An aspartate in a helix of the target, a K homology (KH) domain-containing protein from Euteleostomi, lies at the center of the site approached by this antibody Fv. Every structure and every effect on binding described here is computed, and none is measured.

Target sequence: MILTLLCFFSFVSAGLDASAQTTSHELTIPNDLIGCIIGRQGAKINEIRQMSGAQIKIANPVEGSTDRQVTITGSAASISLAQYLINVRLSSETGGMGSS

Starting Fv: VH: EVQLQESGPSLVKPSQTLSLTCSVTGDSDDFDYWSWIRKFPGNKLEYMGYIYYSGKTYYHPSLKSRISITRDTSKNQYYLQLNSVTTEDTATYYCASNSGDVWGAGTTVTVSS VL: DIVLTQSPATLSVTPGDSVSLSCRASQSVSNRLHWYQQKSHESPRLLIKYTKVLASGIPSRFSGSGSGTDFTLSINSVETEDFGMYFCQQSKEAPRTFGGGTKLEIK

Backbone model:
């Protein structure tokens, strides 16, 4: 009886924690494609932020690098939606993604 | 639609500074950086460097001691300076969005005494 | 620096022919290989990005293929406006580099 109650309580907590927890996901995006995601004065990336509810940080350019680091922070649902919206824009530019 | 146009002198004397302007008109929302590219006699193309909207730059290592790329975002203009030119700098100079999405018309610069 | 070698240097064809132009990289560039066309007295124009994606406004007779180090630009049924220079370019590593070009000329 007590063991069954503890397992139920743990399952409910784990489920709520998984759905409510804020985590981060990182992407590496080519410099030639990042402008399509940001837009002038951030207009396009702000749309993605609003639609997804995620925090999205695009790192400054690094000398000698041909890529940009992008960090998506939020709930699992927010991160998944933000990544989907970004990937849709990238897919039209690359003929498909490389490794997922 | 975006359009780029280079302007500047067509003749520069050796040891002087080459200065060019790239004027950008139209919708440039999808571009995060702007390149200067030159084409030598004999069809050799070289990326000289580029400048991001943020103002950060990248320069080709062989040029970095004498090249400067700057911008004025309020005018949507991008500038190339190349110091201490020699006859080997004779080329057609282009500006381009990103690494080559859209190119300017190009301007031919001859370095000659 | 990544060296791109284009072949042939010159390709003479009759309008209506189908052709393939080769670009080979000295090391893998993944899919970050792009193609440009430059006609006489014009600036370069982006044809194909990321190996196979047609740039805006480019006719479907152009296509690209390959990966890693070996890439091909194909033109199905060459038209008179297609004659000119073709350059490949890699964006995998800085400095970005171009191939030496292939001249497509009328036979």
């Amino acid at each position: 009886m007590i063991l069954t109650l503890l397992c139920f309580f743990s399952f409910v907590s784990a489920g709520l924690d998984a759905s409510a927890q804020t985590t981060s996901h990182e992407l590496t995006i080519p410099n030639d494609l990042i402008g399509c995601i940001i837009g002038r004065q951030g207009a396009k990336i702000n749309e993605i932020r609003q639609m997804s509810g995620a925090q999205i940080k695009i790192a400054n350019p690094v000398e000698g690098s041909t890529d940009r680091q992008v960090t998506i922070t939020g709930s699992a649902a927010s991160i998944s939606l933000a990544q989907y919206l970004i990937n849709v824009r990238l897919s039209s530019e690359t003929g498909g993604m490389g490794s997922s | 639609e975006v359009q780029l146009q280079e302007s500047g002198p067509s003749l520069v004397k050796p040891s002087q500074t080459l200065s060019l302007t790239c004027s950008v008109t139209g919708d440039s929302d999808d571009f995060d950086y702007w390149s200067w590219i030159r084409k030598f006699p004999g069809n050799k193309l070289e990326y000289m460097g580029y400048i991001y909207y943020s103002g950060k730059t990248y320069y080709h290592p062989s040029l970095k001691s004498r090249i400067s790329i700057t911008r004025d975002t309020s005018k949507n203009q991008y500038y190339l300076q190349l110091n201490s030119v020699t006859t080997e700098d004779t080329a057609t100079y282009y500006c381009a969005s990103n690494s080559g999405d859209v190119w300017g018309a190009g301007t031919t610069v001859t370095v000659s005494s | 620096d990544i060296v791109l070698t284009q072949s042939p240097a010159t390709l003479s064809v009759t309008p209506g022919d189908s052709v393939s132009l080769s670009c080979r990289a000295s090391q893998s560039v993944s899919n970050r290989l792009h193609w440009y066309q430059q006609k006489s007295h014009e600036s370069p124009r982006l044809l194909i990005k990321y190996t196979k994606v047609l740039a805006s406004g480019i006719p479907s007779r152009f296509s690209g293929s390959g990966s890693g180090t070996d890439f091909t630009l194909s033109i199905n049924s060459v038209e008179t406006e297609d004659f000119g220079m073709y350059f490949c370019q890699q964006s995998k590593e800085a400095p970005r580099t171009f191939g030496g070009g292939t001249k497509l000329e009328i036979k």

Numbering runs sequentially along each chain and follows no antibody scheme. The central aspartate is target D32. It is flanked by target N31, L33 and I34, with the target's P61 to R68 stretch and the region around its T94 completing most of the site. Each round compares one swap with the baseline, the best design up to that point.

The first round, heavy-chain Y58H in CDR-H2, is predicted to impair binding. The tyrosine lies against target G64, a loop residue whose lack of a side chain leaves backbone open to a flat ring. Histidine is smaller and more polar and may cover it less well, but the variant has no reliable pose in which to check this. Tyrosine stays.

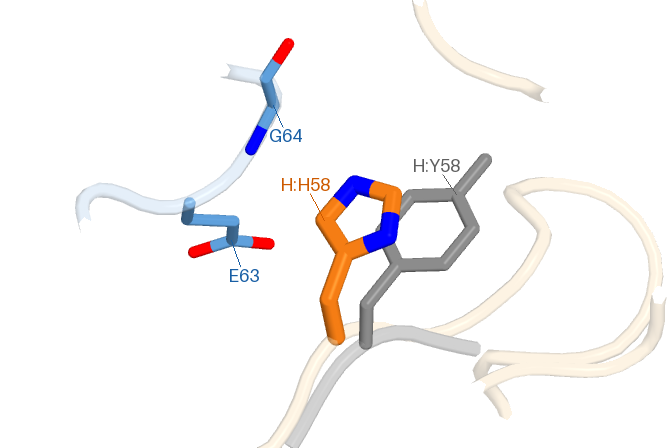
Heavy-chain Y58H near target E63 and G64, with the old side chain in gray, the new one in orange and target residues in blue. In every panel, a dashed line is a polar contact in that particular model; the description keeps to bonds found in a majority of the models.

Heavy-chain Y33F in CDR-H1 is expected to enhance affinity substantially. The tyrosine packs against target N31 and D32 and forms a hydrogen bond to the latter. Phenylalanine keeps both packing contacts and gives up the bond. The ring therefore seems to be the useful part, while the hydroxyl may crowd an aspartate that already has partners in CDR-H3. This design becomes the baseline.

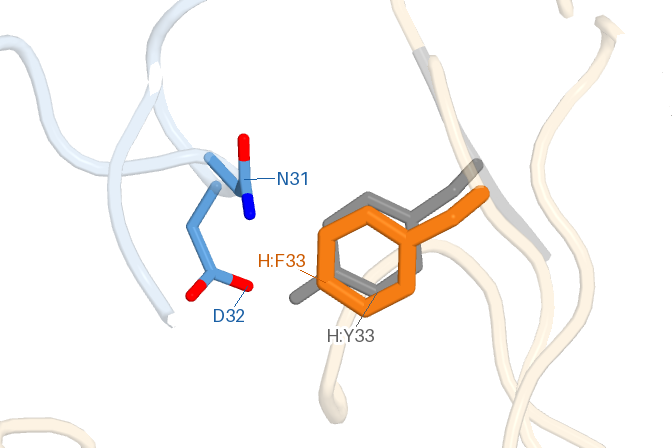
Heavy-chain Y33F beside target N31 and D32.

In CDR-H3, heavy-chain S99L is computed to be strongly unfavorable. The serine bonds to target D32 twice, through its backbone and its side chain, and with leucine the complex cannot be placed with confidence. A likely reason is that leucine removes a hydrogen-bond donor and pushes nonpolar bulk against a charged group. Serine is retained.

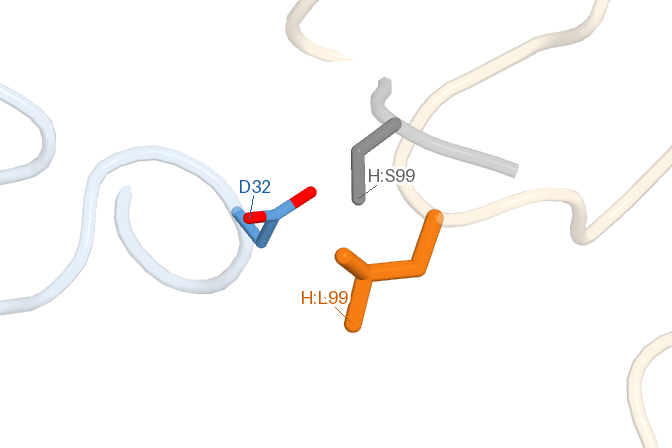
Heavy-chain S99L near target D32, with the variant overlaid on the earlier design's pose.

With light-chain N31F in CDR-L1, predicted binding is essentially unchanged. Both side chains rest against target M97, and the variant adds a contact between light-chain K52 and that same methionine. An aromatic ring usually suits methionine, but M97 lies near the end of the target chain, where mobility may limit the value of packing. The swap is not carried forward.

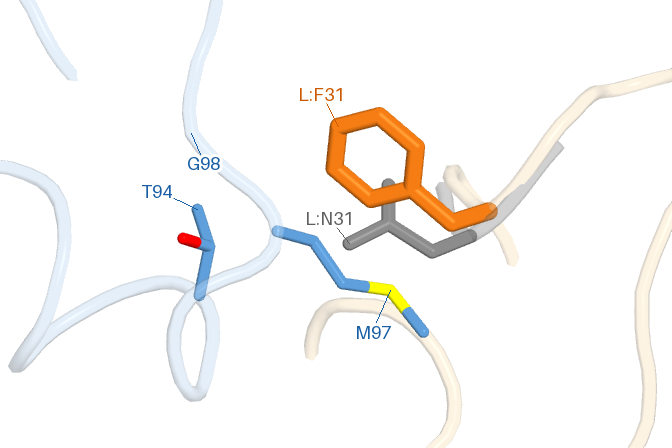
Light-chain N31F with target T94, M97 and G98.

The round with heavy-chain D32Y in CDR-H1 is predicted to be very harmful. This binder aspartate packs against target I34 and forms a salt bridge with target R68. Tyrosine cannot supply the negative charge and needs much more room, and either change could explain why the variant yields no dependable pose. The aspartate remains.

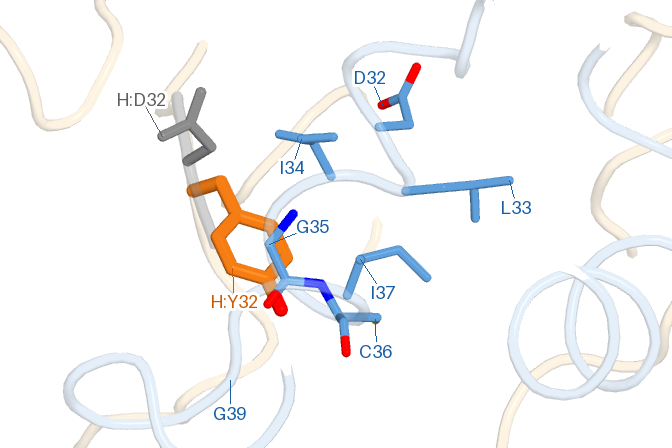
Heavy-chain D32Y, overlaid on the earlier design's pose, with target D32, L33, I34, G35, C36, I37 and G39.

Heavy-chain Y50N in CDR-H2 is predicted to improve binding. Neither tyrosine nor asparagine makes a persistent contact with the target here, so the contacts do not explain the result. An indirect effect, such as more room for neighboring binder side chains, is possible. The baseline now carries heavy-chain Y33F/Y50N.

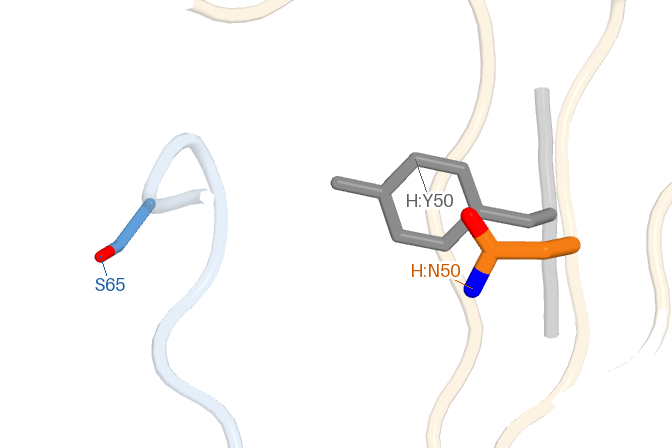
Heavy-chain Y50N and target S65.

Light-chain K52S in CDR-L2 is predicted to be harmless, though it brings no gain. The lysine only grazes target G95, and the shorter serine has no lasting contact. Neither the length nor the charge of this peripheral side chain appears to matter much, and the baseline keeps its lysine.

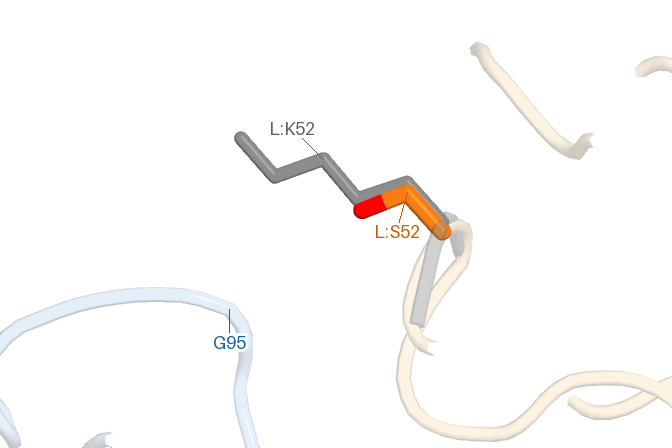
Light-chain K52S and target G95.

Heavy-chain Y52Q in CDR-H2 is expected to reduce affinity sharply. The tyrosine forms a hydrogen bond to target N31 and packs against both N31 and P61. Glutamine can form hydrogen bonds too, but it is flexible and has no aromatic face to lay against a proline. Its pose is too uncertain to assign contacts, and the swap is dropped.

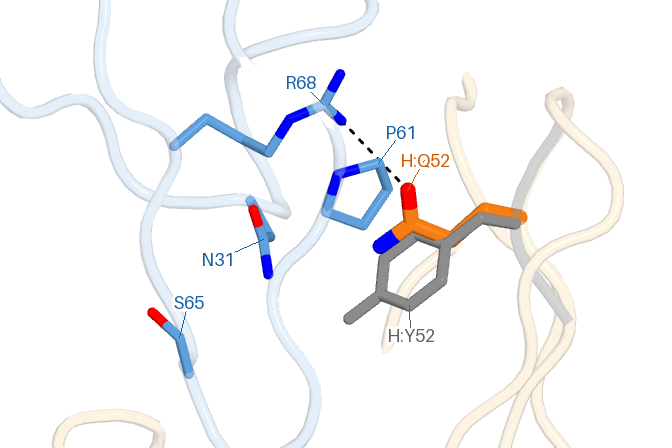
Heavy-chain Y52Q among target N31, P61, S65 and R68.

At the same position, heavy-chain Y52E is predicted to impair binding severely. Glutamate still touches target P61 and gains a salt bridge with target R68, but both interactions with target N31 disappear, as does the backbone bond from heavy-chain S99 to target D32. The new charge pair apparently cannot replace this hold on the helix, perhaps because R68 already has a partner in the baseline. Tyrosine is kept.

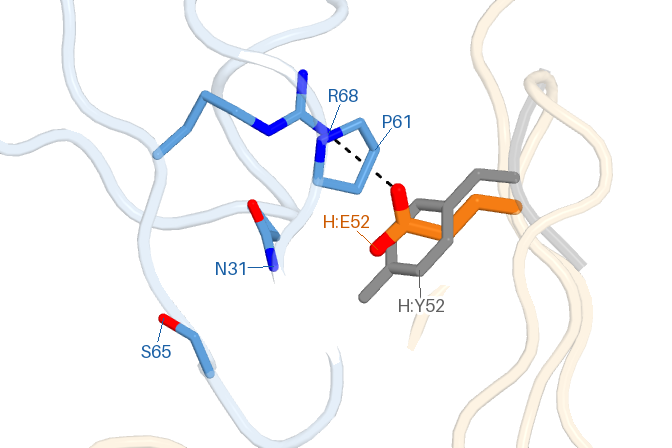
Heavy-chain Y52E among target N31, P61, S65 and R68.

For heavy-chain F33K, predicted binding is reduced. Lysine trades the ring's packing on target N31 and D32 for a salt bridge with that aspartate. Elsewhere, the backbone bond from heavy-chain S99 to target D32 is lost, along with a bond from light-chain R32 to target T66. Heavy-chain D101 also ceases to lie close to target D32, which should ease repulsion between like charges. Even so, charge complementarity seems a poor exchange for the ring and the surrounding bonds, and phenylalanine stays.

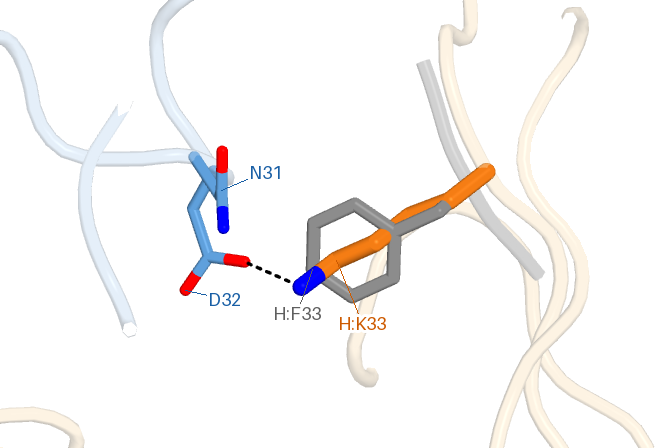
Heavy-chain F33K beside target N31 and D32.

The next round, heavy-chain Y52N, is computed to be highly unfavorable. Asparagine keeps the contact with target P61 but neither bonds to nor packs against target N31, probably because it is too short to span the two. Heavy-chain Y58 gains packing on target G64, which does not make up the difference. The baseline is unaltered.

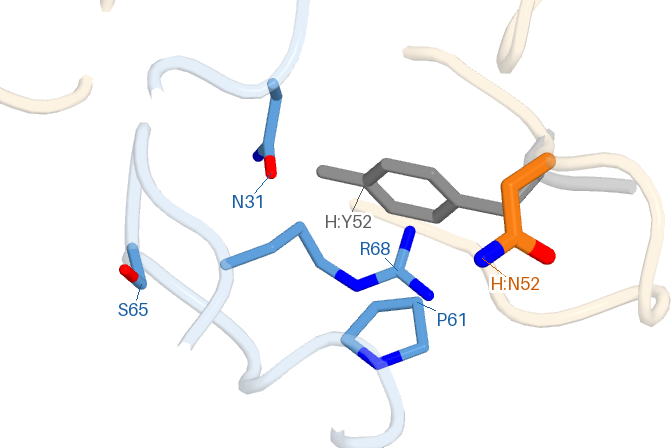
Heavy-chain Y52N among target N31, P61, S65 and R68.

Heavy-chain K56V in CDR-H2 leaves predicted binding about the same. The lysine only brushes target P61, whereas valine packs against it, and heavy-chain Y58 again picks up target G64. A small hydrophobic group is a reasonable match for proline, but added contact at this edge of the site appears to count for little. The swap is not adopted.

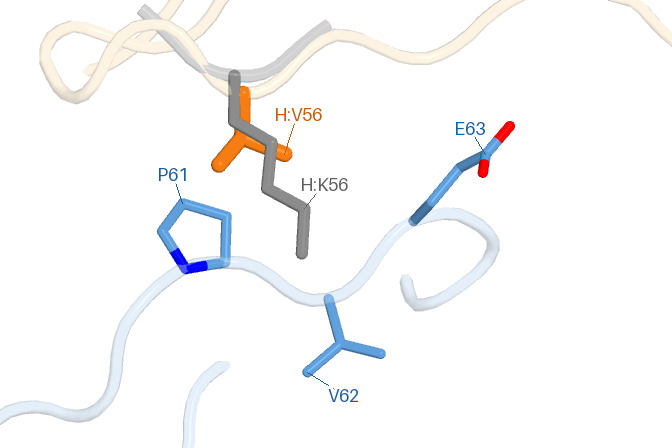
Heavy-chain K56V with target P61, V62 and E63.

Heavy-chain F33Y, which restores the starting residue with heavy-chain N50 now present, is predicted to be harmful. The ring still packs against target N31 and D32, but this time its hydroxyl makes no bond to the aspartate. Heavy-chain S99 loses both of its bonds to target D32, while light-chain Y50 gains one and heavy-chain D101 is no longer close by. This supports the inference that the hydroxyl disturbs the arrangement around the aspartate. Phenylalanine is retained.

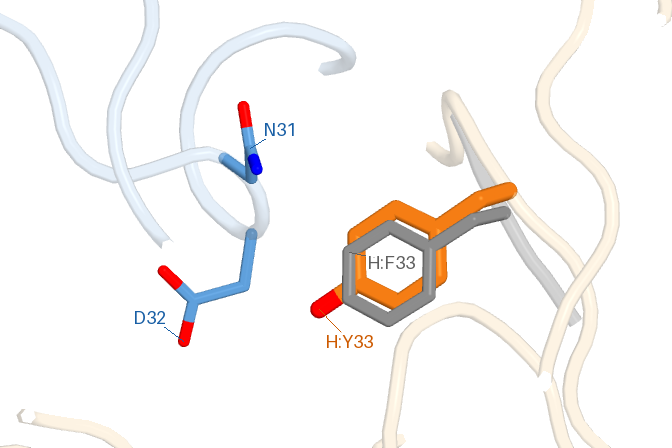
Heavy-chain F33Y beside target N31 and D32.

With heavy-chain Y52W, predicted binding is greatly reduced. Tryptophan preserves the packing on target N31 and P61 but lacks the hydrogen bond to N31. Target D32 also loses its packing with heavy-chain N98, its backbone bond from heavy-chain S99 and its proximity to heavy-chain D101. Aromatic character alone thus seems insufficient. Tyrosine, the only residue tried here that is seen to bond to target N31, stays in place.

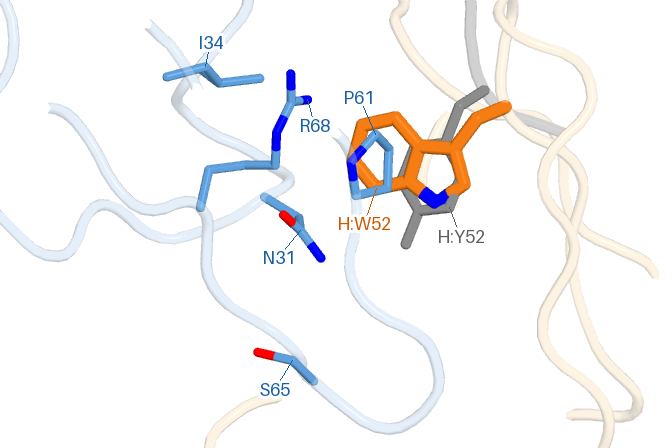
Heavy-chain Y52W with target N31, I34, P61, S65 and R68.

Heavy-chain F33S is expected to reduce affinity by a wide margin. Serine makes no stable contact where the ring covered target N31 and D32, and the pose shifts. New backbone-to-backbone hydrogen bonds join heavy-chain D29 and F31 to target R40, and heavy-chain D30 to target C36. Meanwhile heavy-chain D32 leaves target I34, and heavy-chain N98 loses both its bond and its packing with target D32. The ring probably helps seat the Fv on the helix, and it is kept.

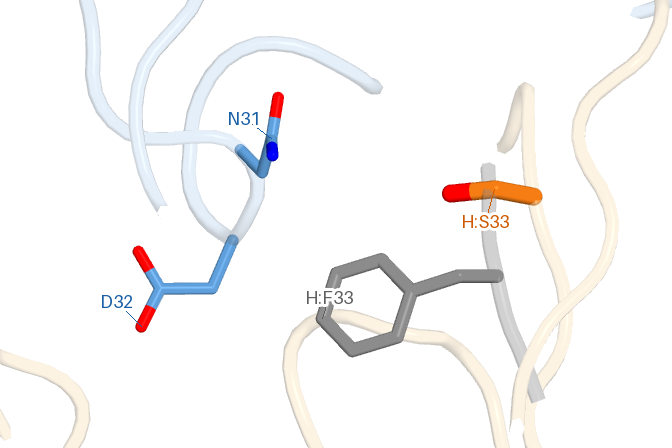
Heavy-chain F33S beside target N31 and D32.

Light-chain N31H is computed to be roughly neutral. Histidine gives up the asparagine's contact with target M97, and heavy-chain N98 no longer packs on target D32. Since phenylalanine keeps the methionine contact and histidine loses it with much the same outcome, that contact appears dispensable. Asparagine remains in the baseline.

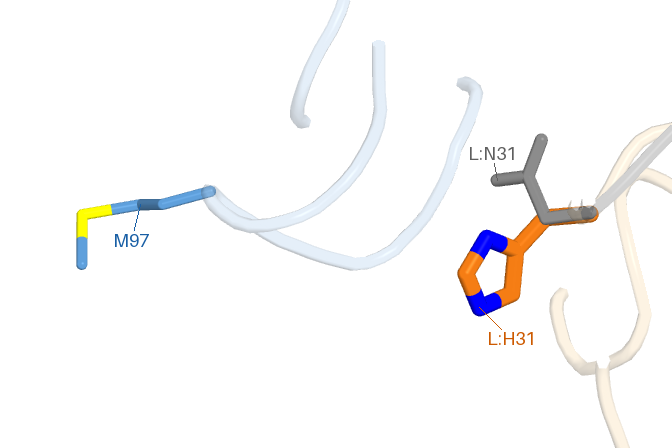
Light-chain N31H and target M97.

Light-chain R32L in CDR-L1 is predicted to impair binding heavily. The arginine packs against target P30, forms hydrogen bonds to both the backbone and the side chain of target T66, and makes a salt bridge with target D67. Leucine sustains none of these contacts. This polar, acidic patch seems to need the reach, donors and positive charge of arginine, and the swap is rejected.

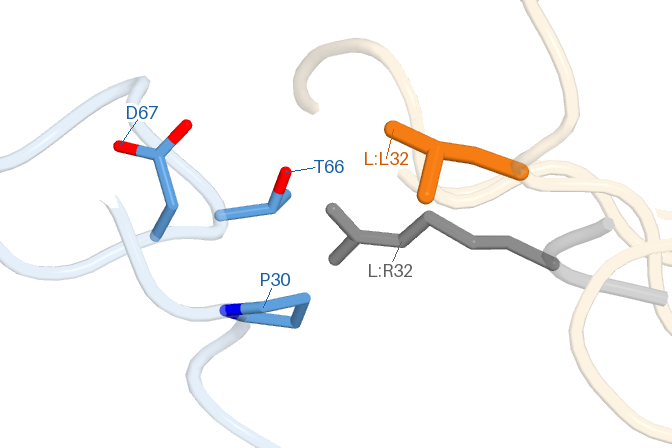
Light-chain R32L with target P30, T66 and D67.

The best design overall carries heavy-chain Y33F/Y50N. It is predicted to bind far better than the starting Fv, and its modelled interface is moderately confident.

Final Fv: VH: EVQLQESGPSLVKPSQTLSLTCSVTGDSDDFDFWSWIRKFPGNKLEYMGNIYYSGKTYYHPSLKSRISITRDTSKNQYYLQLNSVTTEDTATYYCASNSGDVWGAGTTVTVSS VL: DIVLTQSPATLSVTPGDSVSLSCRASQSVSNRLHWYQQKSHESPRLLIKYTKVLASGIPSRFSGSGSGTDFTLSINSVETEDFGMYFCQQSKEAPRTFGGGTKLEIK

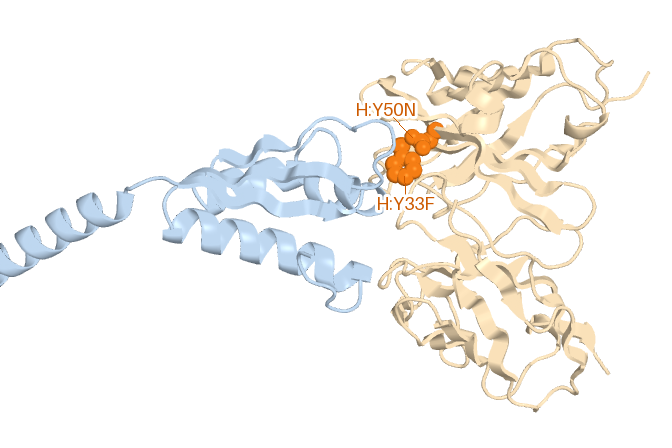
The whole final complex, with the target in pale blue, the binder in pale orange and the side chains that differ from the start as orange spheres.

The predictions favor a binder that holds target N31 and D32 with closely fitted rings and hydrogen bonds. Heavy-chain position 33 does best with phenylalanine, which packs without a hydroxyl, and heavy-chain position 52 with tyrosine, which bonds to target N31 while packing on target P61. Heavy-chain position 99 favors a small donor, serine, next to target D32. Heavy-chain N98 and light-chain R96 also engage that aspartate in the final model, although neither is tested. On the flanks, the predictions favor aspartate at heavy-chain position 32, facing target R68, and arginine at light-chain position 32, facing target T66 and D67. They also prefer asparagine to tyrosine at heavy-chain position 50 and tyrosine to histidine at heavy-chain position 58, for less certain reasons.

Light-chain positions 31 and 52 and heavy-chain position 56 tolerate the swaps tried but offer no predicted gain. The changes to avoid are replacing the key polar side chains with hydrophobic or aromatic ones, shrinking or enlarging the two central rings, and trading either ring for a salt bridge.